# Designing a nanobody against a PABS domain-containing protein from Cohnella

Target: MDYGMMQPIAEVRSPHNDIAVYETTQLDGETGKFRCMRFADEDVQGAMDLKNRQRLVLGYQQALVRLLERRDPSFRSLFVIGHGIGSIAGHFRGKTVKVAEIDEMVVELSRRYFDYRDDNVAIGDGRRLLAEEPDRSLDYIVLDAFTSKGTPAHFTTEQFFRLAADKLRPGGALVMNVMGRPRDDRLTEAIGTTLRRAFADVRCYSLPAERNRDRRNMIFCASDAASDFGDAGADLAEVELAEGHVIRDGLAG

Starting nanobody (both chains are numbered sequentially): QVQLQESGGGSVQAGGSLRLSCVASGSILSVLTMDWYRQAPGKQRELVAGILSNGFTDYGDFVKGRFTISRDNAKNTVYLQMDSLKPEDTAVYYCAALARPGRYILRTYWGHGTQVTVSS

Co-folded model of the target and the binder:
């Protein structure tokens, strides 16, 4: 495991993940004091700045929150799929926030080591839990669930995106964090094409990467009408993805 | 409703031992984390020990080595064995739990506390 460079605070195994919590003085080119959660061989799942615990540390989270606030500063309701350390949900504590997380251990660790104190997390598969929300009840759905193998396949299908569209209020949006590339990435292209089957307006933004071939955070915003984000920020570049195939739920078996 | 009830507090001389218990009762689907906190007069509440659903334990720096947390999942009960007690361990000790009360949503519950007094 690649997290022994600093003193690990916790190393636990759940049915879903091997999880480490550790502290470090270097994160994404920044010197500081950070407490991080990492799954096994994956990148950091979340980080807390020990000198400013309310700060959003990860660049994609900063960008995601900025997009939500600029698009609709008065939004009231948010459904988050994928908890991590709870940074996104915690940022919006004054809103009506529900979180779906499949791994109970992630939630326990976020509470113990990352200051998460809200009682708004449901345990289960995010697609199933979203299906239980009232239709047209949500201003935003945020999909922030990924593994070493990328976004779980059942969150990338036309059927899932139509479900998400059904749960959004008019003018609401699905916002997805996906690890991919702005060019020559068949899965990212397919996700974009599949989103357009369910949503009239689909935007895609790329965060920086060191090399063109590197995977990086890609943020999709999908809605029933054109969104206005204003200045998206210097850390985001809007991209036009090539057309890909439509992803559908697999046949049984 | 989920309720937490602590027991086992009391007075003891320095160097002595106490065993605290906390029972979670009510409509409970599952109990995840169970913790002990303490609050001495004029001080902030602080974590003494915690035990996660998979049995992983963690201790406040000041009590590591002297106290042992354990749980009995069949009884929804957490224990704190407190050995080599010192006068500075005098505080109200609170049980806390992260639990599922019969829906998917997790909630945090607190007990009312039990007094521990350690005399010189």
């Amino acid at each position: 495991m690649d997290y022994g460079m600093m003193q690990p605070i916790a190393e636990v195994r759940s049915p879903h993940n091997d999880i480490a919590v550790y502290e470090t003085t270097q994160l994404d080119g920044e010197t500081g004091k950070f407490r991080c959660m990492r799954f096994a061989d994956e990148d950091v799942q979340g980080a807390m700045d020990l000198k400013n615990r309310q700060r959003l540390v990860l660049g994609y989270q900063q960008a995601l929150v900025r997009l939500l606030e600029r698009r609709d500063p008065s939004f009231r309701s948010l459904f988050v799929i994928g908890h991590g350390i709870g940074s996104i949900a915690g940022h919006f504590r004054g809103k009506t926030v529900k979180v779906a997380e499949i791994d109970e251990m992630v939630v326990e660790l976020s509470r113990r080591y990352f200051d998460y104190r809200d009682d708004n997390v449901a345990i289960g598969d995010g697609r199933r839990l979203l299906a239980e929300e009232p239709d047209r009840s949500l201003d935003y759905i945020v999909l922030d669930a990924f593994t070493s193998k990328g976004t779980p396949a059942h969150f990338t299908t036309e059927q899932f995106f139509r479900l998400a569209a059904d749960k959004l209020r008019p003018g609401g949006a699905l916002v997805m964090n996906v690890m991919g590339r702005p060019r020559d990435d068949r899965l990212t292209e397919a996700i974009g094409t599949t989103l357009r089957r369910a949503f009239a307006d689909v935007r895609c933004y790329s965060l920086p990467a060191e090399r063109n071939r590197d995977r990086r955070n890609m943020i999709f915003c999908a809605s029933d009408a054109a969104s206005d984000f204003g200045d998206a920020g210097a850390d985001l570049a809007e991209v036009e993805l090539a057309e890909g195939h439509v992803i559908r739920d697999g046949l049984a078996g | 409703q989920v309720q937490l009830q602590e027991s086992g507090g009391g007075s003891v001389q320095a160097g002595g031992s106490l065993r605290l218990s906390c029972v979670a009762s009510g409509s409970i689907l599952s109990v995840l984390t169970m913790d002990w906190y303490r609050q001495a007069p004029g001080k902030q509440r602080e974590l003494v020990a915690g035990i996660l659903s998979n049995g992983f334990t963690d201790y406040g720096d000041f009590v590591k080595g002297r106290f042992t947390i354990s749980r009995d999942n069949a009884k929804n009960t957490v224990y704190l064995q407190m050995d080599s007690l010192k006068p500075e361990d005098t505080a109200v000790y609170y049980c806390a739990a992260l639990a599922r009360p019969g829906r998917y949503i997790l909630r945090t519950y607190w007990g009312h506390g039990t007094q521990v007094t350690v005399s010189s």

All structures and binding effects here are computed, and none has been tested by experiment.

## Round 1

Problem: How does D35N/S53E, in CDR1 and CDR2, compare with the starting design, our first reference?

Solution: It brings a large predicted loss, with no reliable pose. In the reference, Asp35 forms a salt bridge with target Arg112, and Ser53 hydrogen-bonds to target Glu108. Removing the first charge and placing an acid beside Glu108 could each be responsible.

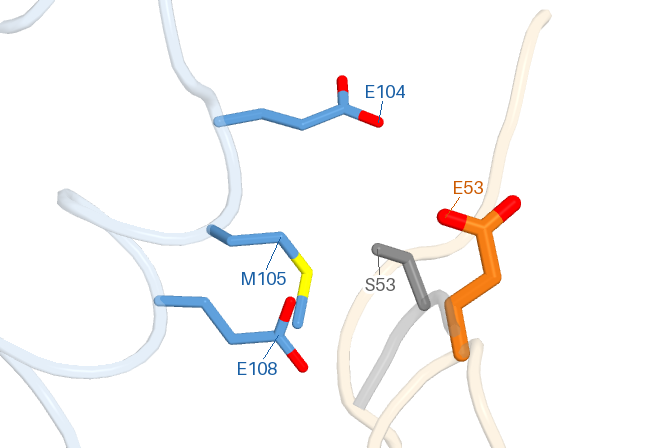
S53E near target Glu104, Met105 and Glu108, with the old side chain gray, the new one orange and target residues blue. These views use one predicted model apiece and draw its polar contacts as dashes; the description keeps to bonds found in a majority of the models.

## Round 2

Problem: What does Y104R do in CDR3?

Solution: Predicted binding is essentially unchanged, so the reference stays. Tyr104 hydrogen-bonds to target Arg128, packs against Leu129 and pairs backbones with Ile123. Arginine instead forms a salt bridge with target Glu132, but repulsion from Arg128 may offset it.

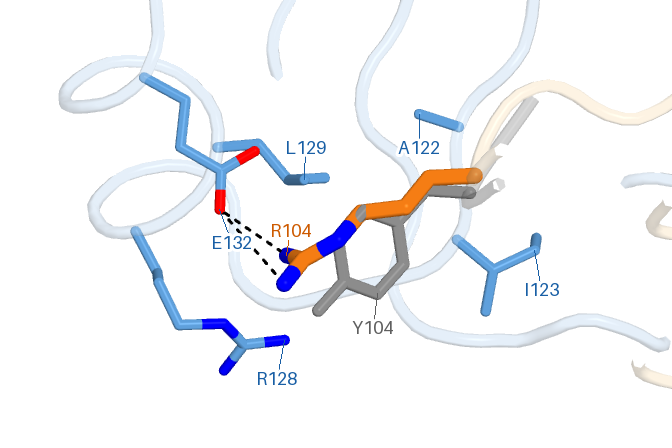
Y104R with target Ile123, Arg128, Leu129 and Glu132.

## Round 3

Problem: How does Y104S fare at the same position?

Solution: A predicted gain makes this the new reference. Serine keeps none of tyrosine's steady contacts, but binder Ile105 now reaches target Lys98 and Asn120, and binder Asp58 packs against Arg112. A small side chain may let its neighbors settle better.

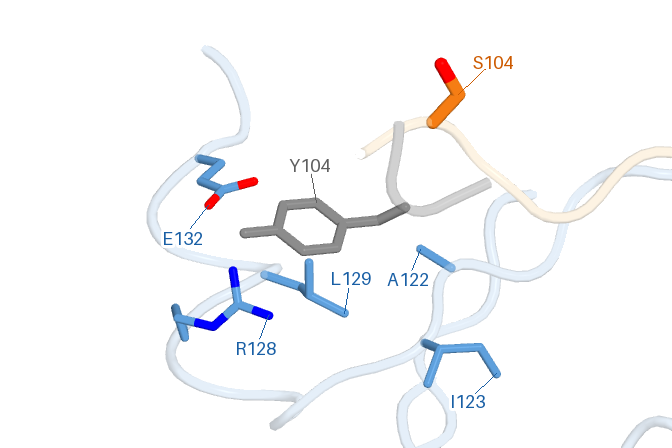
Y104S with target Ile123, Arg128 and Leu129.

## Round 4

Problem: What follows from L106Y/R107N in CDR3?

Solution: The predicted loss is large, and the pose becomes uncertain. Leu106 sits against target Val107 and Ile123 and pairs backbones with Val121, whereas Arg107 only grazes target Asp119. Tyrosine may crowd the site, though the edits are not separated.

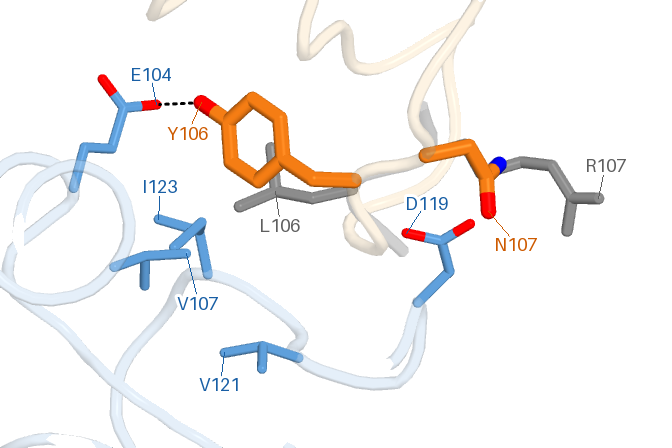
L106Y/R107N with target Val107, Asp119, Val121 and Ile123.

## Round 5

Problem: What is the effect of S30K/R107D, in CDR1 and CDR3?

Solution: The prediction holds level, and neither edit is kept. Ser30 hardly reaches target Glu104, while lysine packs against it and forms a salt bridge. Asp107, however, puts a negative charge near target Asp119, so the effects may cancel.

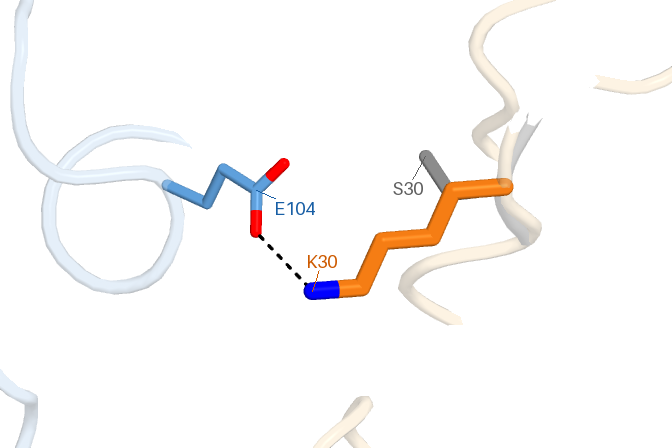
S30K beside target Glu104.

## Round 6

Problem: How does L32F/F56G, in CDR1 and CDR2, perform?

Solution: A large loss is predicted. Phe32 retains leucine's contacts with target Glu104 and Glu108, but Gly56 gives up the ring's packing on target Ala10 and Val12. Binder Asp58 and Arg100 also lose their salt bridges. The missing ring is a plausible but unisolated cause.

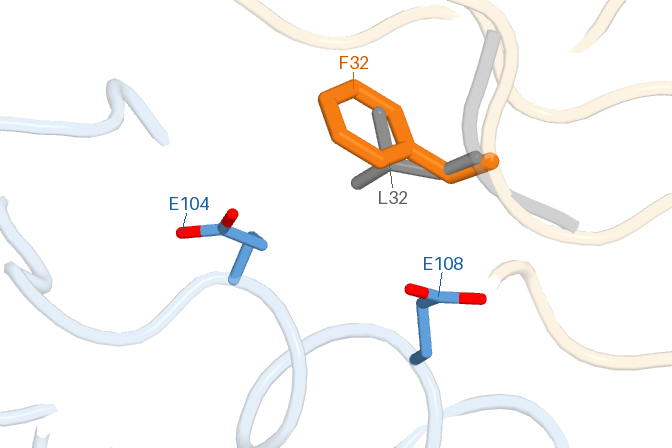
L32F with target Glu104 and Glu108.

## Round 7

Problem: What happens with S104W in CDR3?

Solution: The result is a predicted loss, so serine stays. Tryptophan adds packing against target Ala122, Leu129 and Glu132. Yet binder Arg100 loses its salt bridge to Glu104, and binder Ile105 leaves Lys98 and Asn120, suggesting that bulk here displaces the loop.

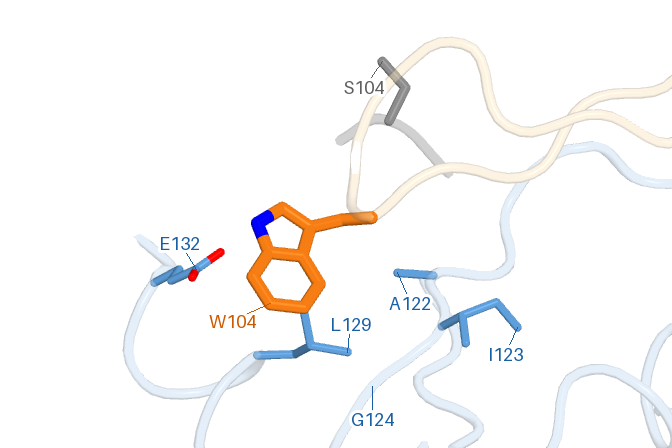
S104W with target Ala122, Leu129 and Glu132, the old binder overlaid on the new pose.

## Round 8

Problem: What does D58N change in CDR2?

Solution: Predicted binding stays about the same, as does the reference. Asparagine trades aspartate's salt bridge with target Arg112 for a hydrogen bond and still packs against it. A neutral polar partner apparently suffices here.

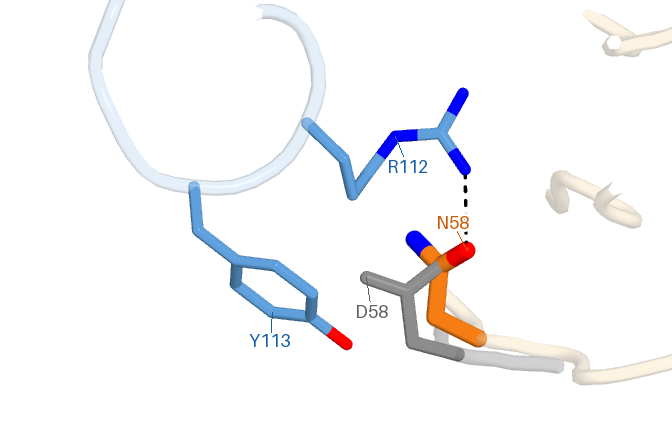
D58N with target Arg112 and Tyr113.

## Round 9

Problem: How does L106F fare in CDR3?

Solution: This edit alone causes a large predicted loss and leaves no dependable pose. As with tyrosine earlier, a ring is probably too bulky for leucine's place against target Val107 and Ile123, and may disrupt the backbone pairing with Val121.

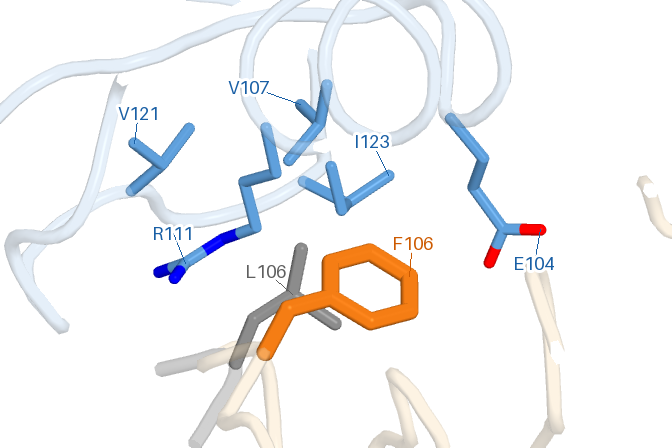
L106F with target Val107, Val121 and Ile123.

## Round 10

Problem: What comes of L52K/I105Y, in CDR2 and CDR3?

Solution: The pair gives a large predicted loss, with no trustworthy placement. In the reference, Leu52 rests against target Glu108, and Ile105 against target Lys98, Asn120, Val121 and Ala122. Either a charge at the first site or a ring at the second could upset this packing.

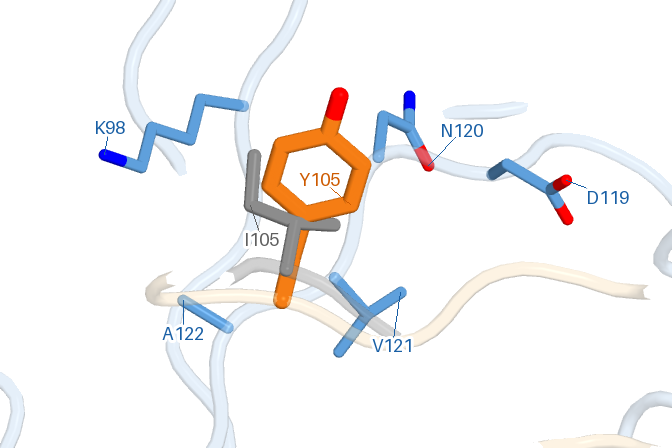
I105Y with target Lys98, Asn120, Val121 and Ala122, overlaid on the earlier design's pose.

## Round 11

Problem: What is the effect of I105R in CDR3?

Solution: It is rejected with a predicted loss. Arginine gives up isoleucine's packing and brings a positive charge near target Lys98, both likely costs. Binder Ser104 gains a backbone hydrogen bond to target Ile123, apparently too little to compensate.

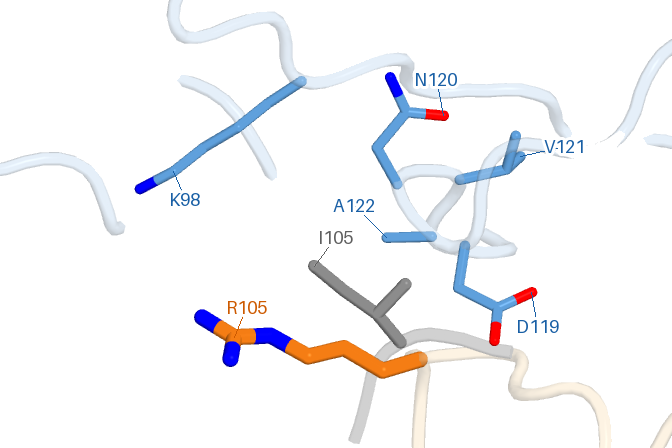
I105R with target Lys98, Asn120, Val121 and Ala122.

## Round 12

Problem: How does S30R perform in CDR1?

Solution: The edit earns a predicted gain and joins the reference. Arginine packs against target Glu104 and forms a salt bridge where serine made only glancing contact, although binder Asp58 stops packing against Arg112. Lysine made the same contacts in round 5, where R107D may have masked a benefit.

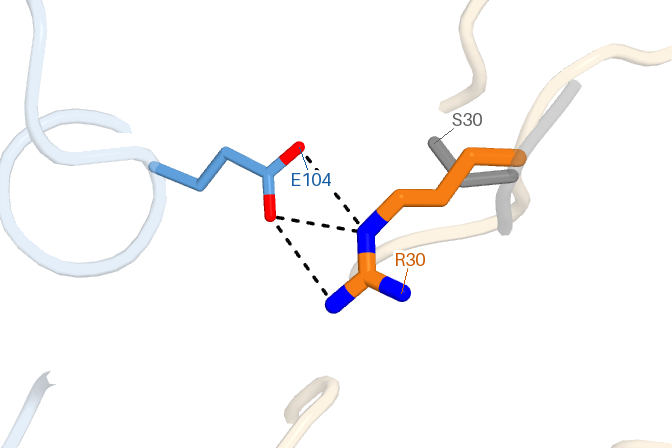
S30R beside target Glu104.

## Round 13

Problem: What follows from L52F/L106T, in CDR2 and CDR3?

Solution: Together they yield a predicted gain, and both enter the reference. Phe52 extends leucine's contact with target Glu108 to Met105, Leu109 and Arg112 along the helix. Thr106 loses target Val107 but keeps Ile123 and the backbone pairing with Val121, adding a side-chain hydrogen bond to that backbone. Either edit, or both, may supply the benefit.

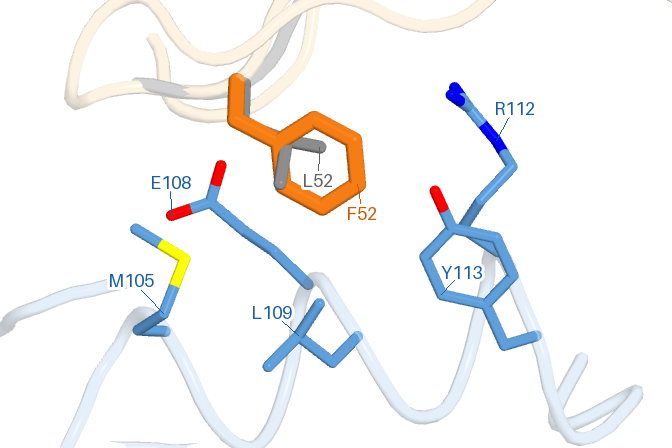
L52F with target Met105, Glu108, Leu109 and Arg112.

## Round 14

Problem: What does T33Q/N54I do in CDR1 and CDR2?

Solution: A predicted loss leaves the reference in place. Gln33 keeps the backbone hydrogen bond to target Glu108 but trades threonine's side-chain bond to it for one to Arg111. Ile54 adds target Val12 to asparagine's Met105 contact, while binder Leu98 loses its packing on Glu108. A weaker hold on Glu108 may outweigh the additions.

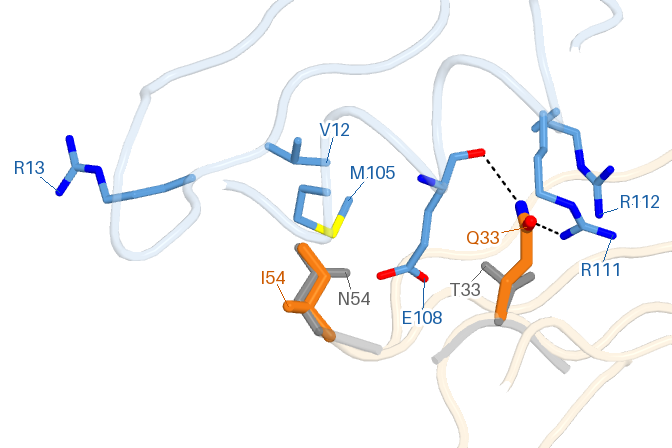
T33Q/N54I with target Val12, Met105, Glu108 and Arg111.

## Round 15

Problem: How does L32K fare in CDR1?

Solution: The predicted loss is large, and no convincing pose emerges. Leu32 lies against target Glu104 and Glu108, so lysine might seem complementary. The site may instead need nonpolar packing against the glutamates' carbon chains, which phenylalanine preserved in round 6.

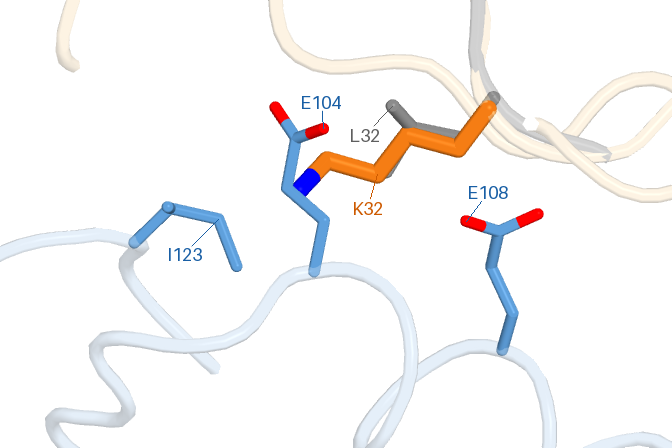
L32K with target Glu104 and Glu108, overlaid on the earlier design's pose.

## Round 16

Problem: What results from S53T/R100A, in CDR2 and CDR3?

Solution: The outcome is a predicted loss, and neither edit is kept. Thr53 retains the backbone hydrogen bond to target Glu108 but loses serine's side-chain bond. Ala100 forfeits arginine's salt bridge with target Glu104 and its packing on Ile123. Either change could be costly.

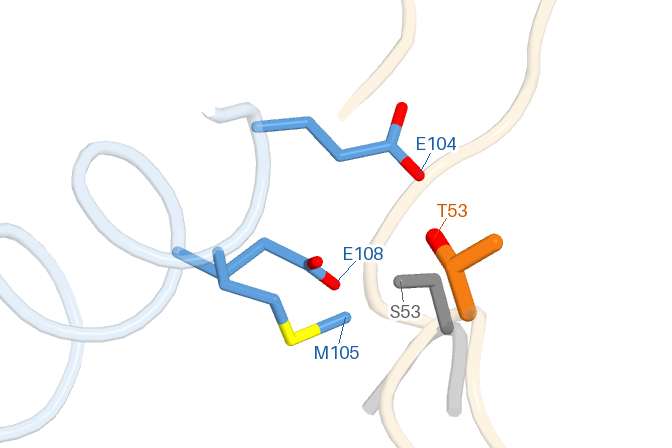
S53T with target Glu104, Met105 and Glu108.

## What the target wants

The best design carries S30R/L52F/Y104S/L106T, with a confidently modeled interface and a large predicted gain over the start.

Final sequence: QVQLQESGGGSVQAGGSLRLSCVASGSILRVLTMDWYRQAPGKQRELVAGIFSNGFTDYGDFVKGRFTISRDNAKNTVYLQMDSLKPEDTAVYYCAALARPGRSITRTYWGHGTQVTVSS

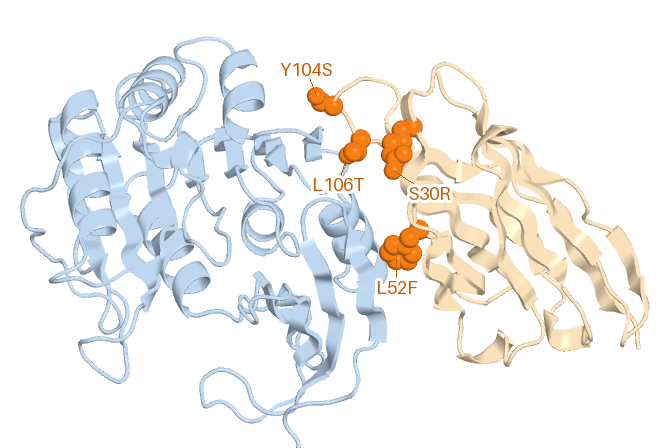
The final complex, with the target pale blue, the binder pale orange and the changed side chains as orange spheres.

Along the target helix, the predictions favor binder Arg30 and Arg100 opposite Glu104, and the small hydroxyl residues Thr33 and Ser53 bonding to Glu108. Binder Asp35 and Asp58 meet Arg112, with asparagine tolerated at 58. Nonpolar packing comes from binder Leu32, Phe52 and Leu98 on the helix, and Phe56 on target Ala10 and Val12. Several of these preferences rest on paired edits or contacts alone.

Along the target's Val121–Ile123 strand, the predictions favor compact CDR3 side chains that preserve backbone pairing: serine at 104, isoleucine at 105, and threonine or leucine at 106. Binder Arg107 and Thr108 add hydrogen bonds to target Asp119.

They disfavor rings at binder position 106, tryptophan at 104, arginine at 105 and lysine at 32. Added bulk or charge appears useful only where it leaves the surrounding packing and hydrogen bonds largely intact.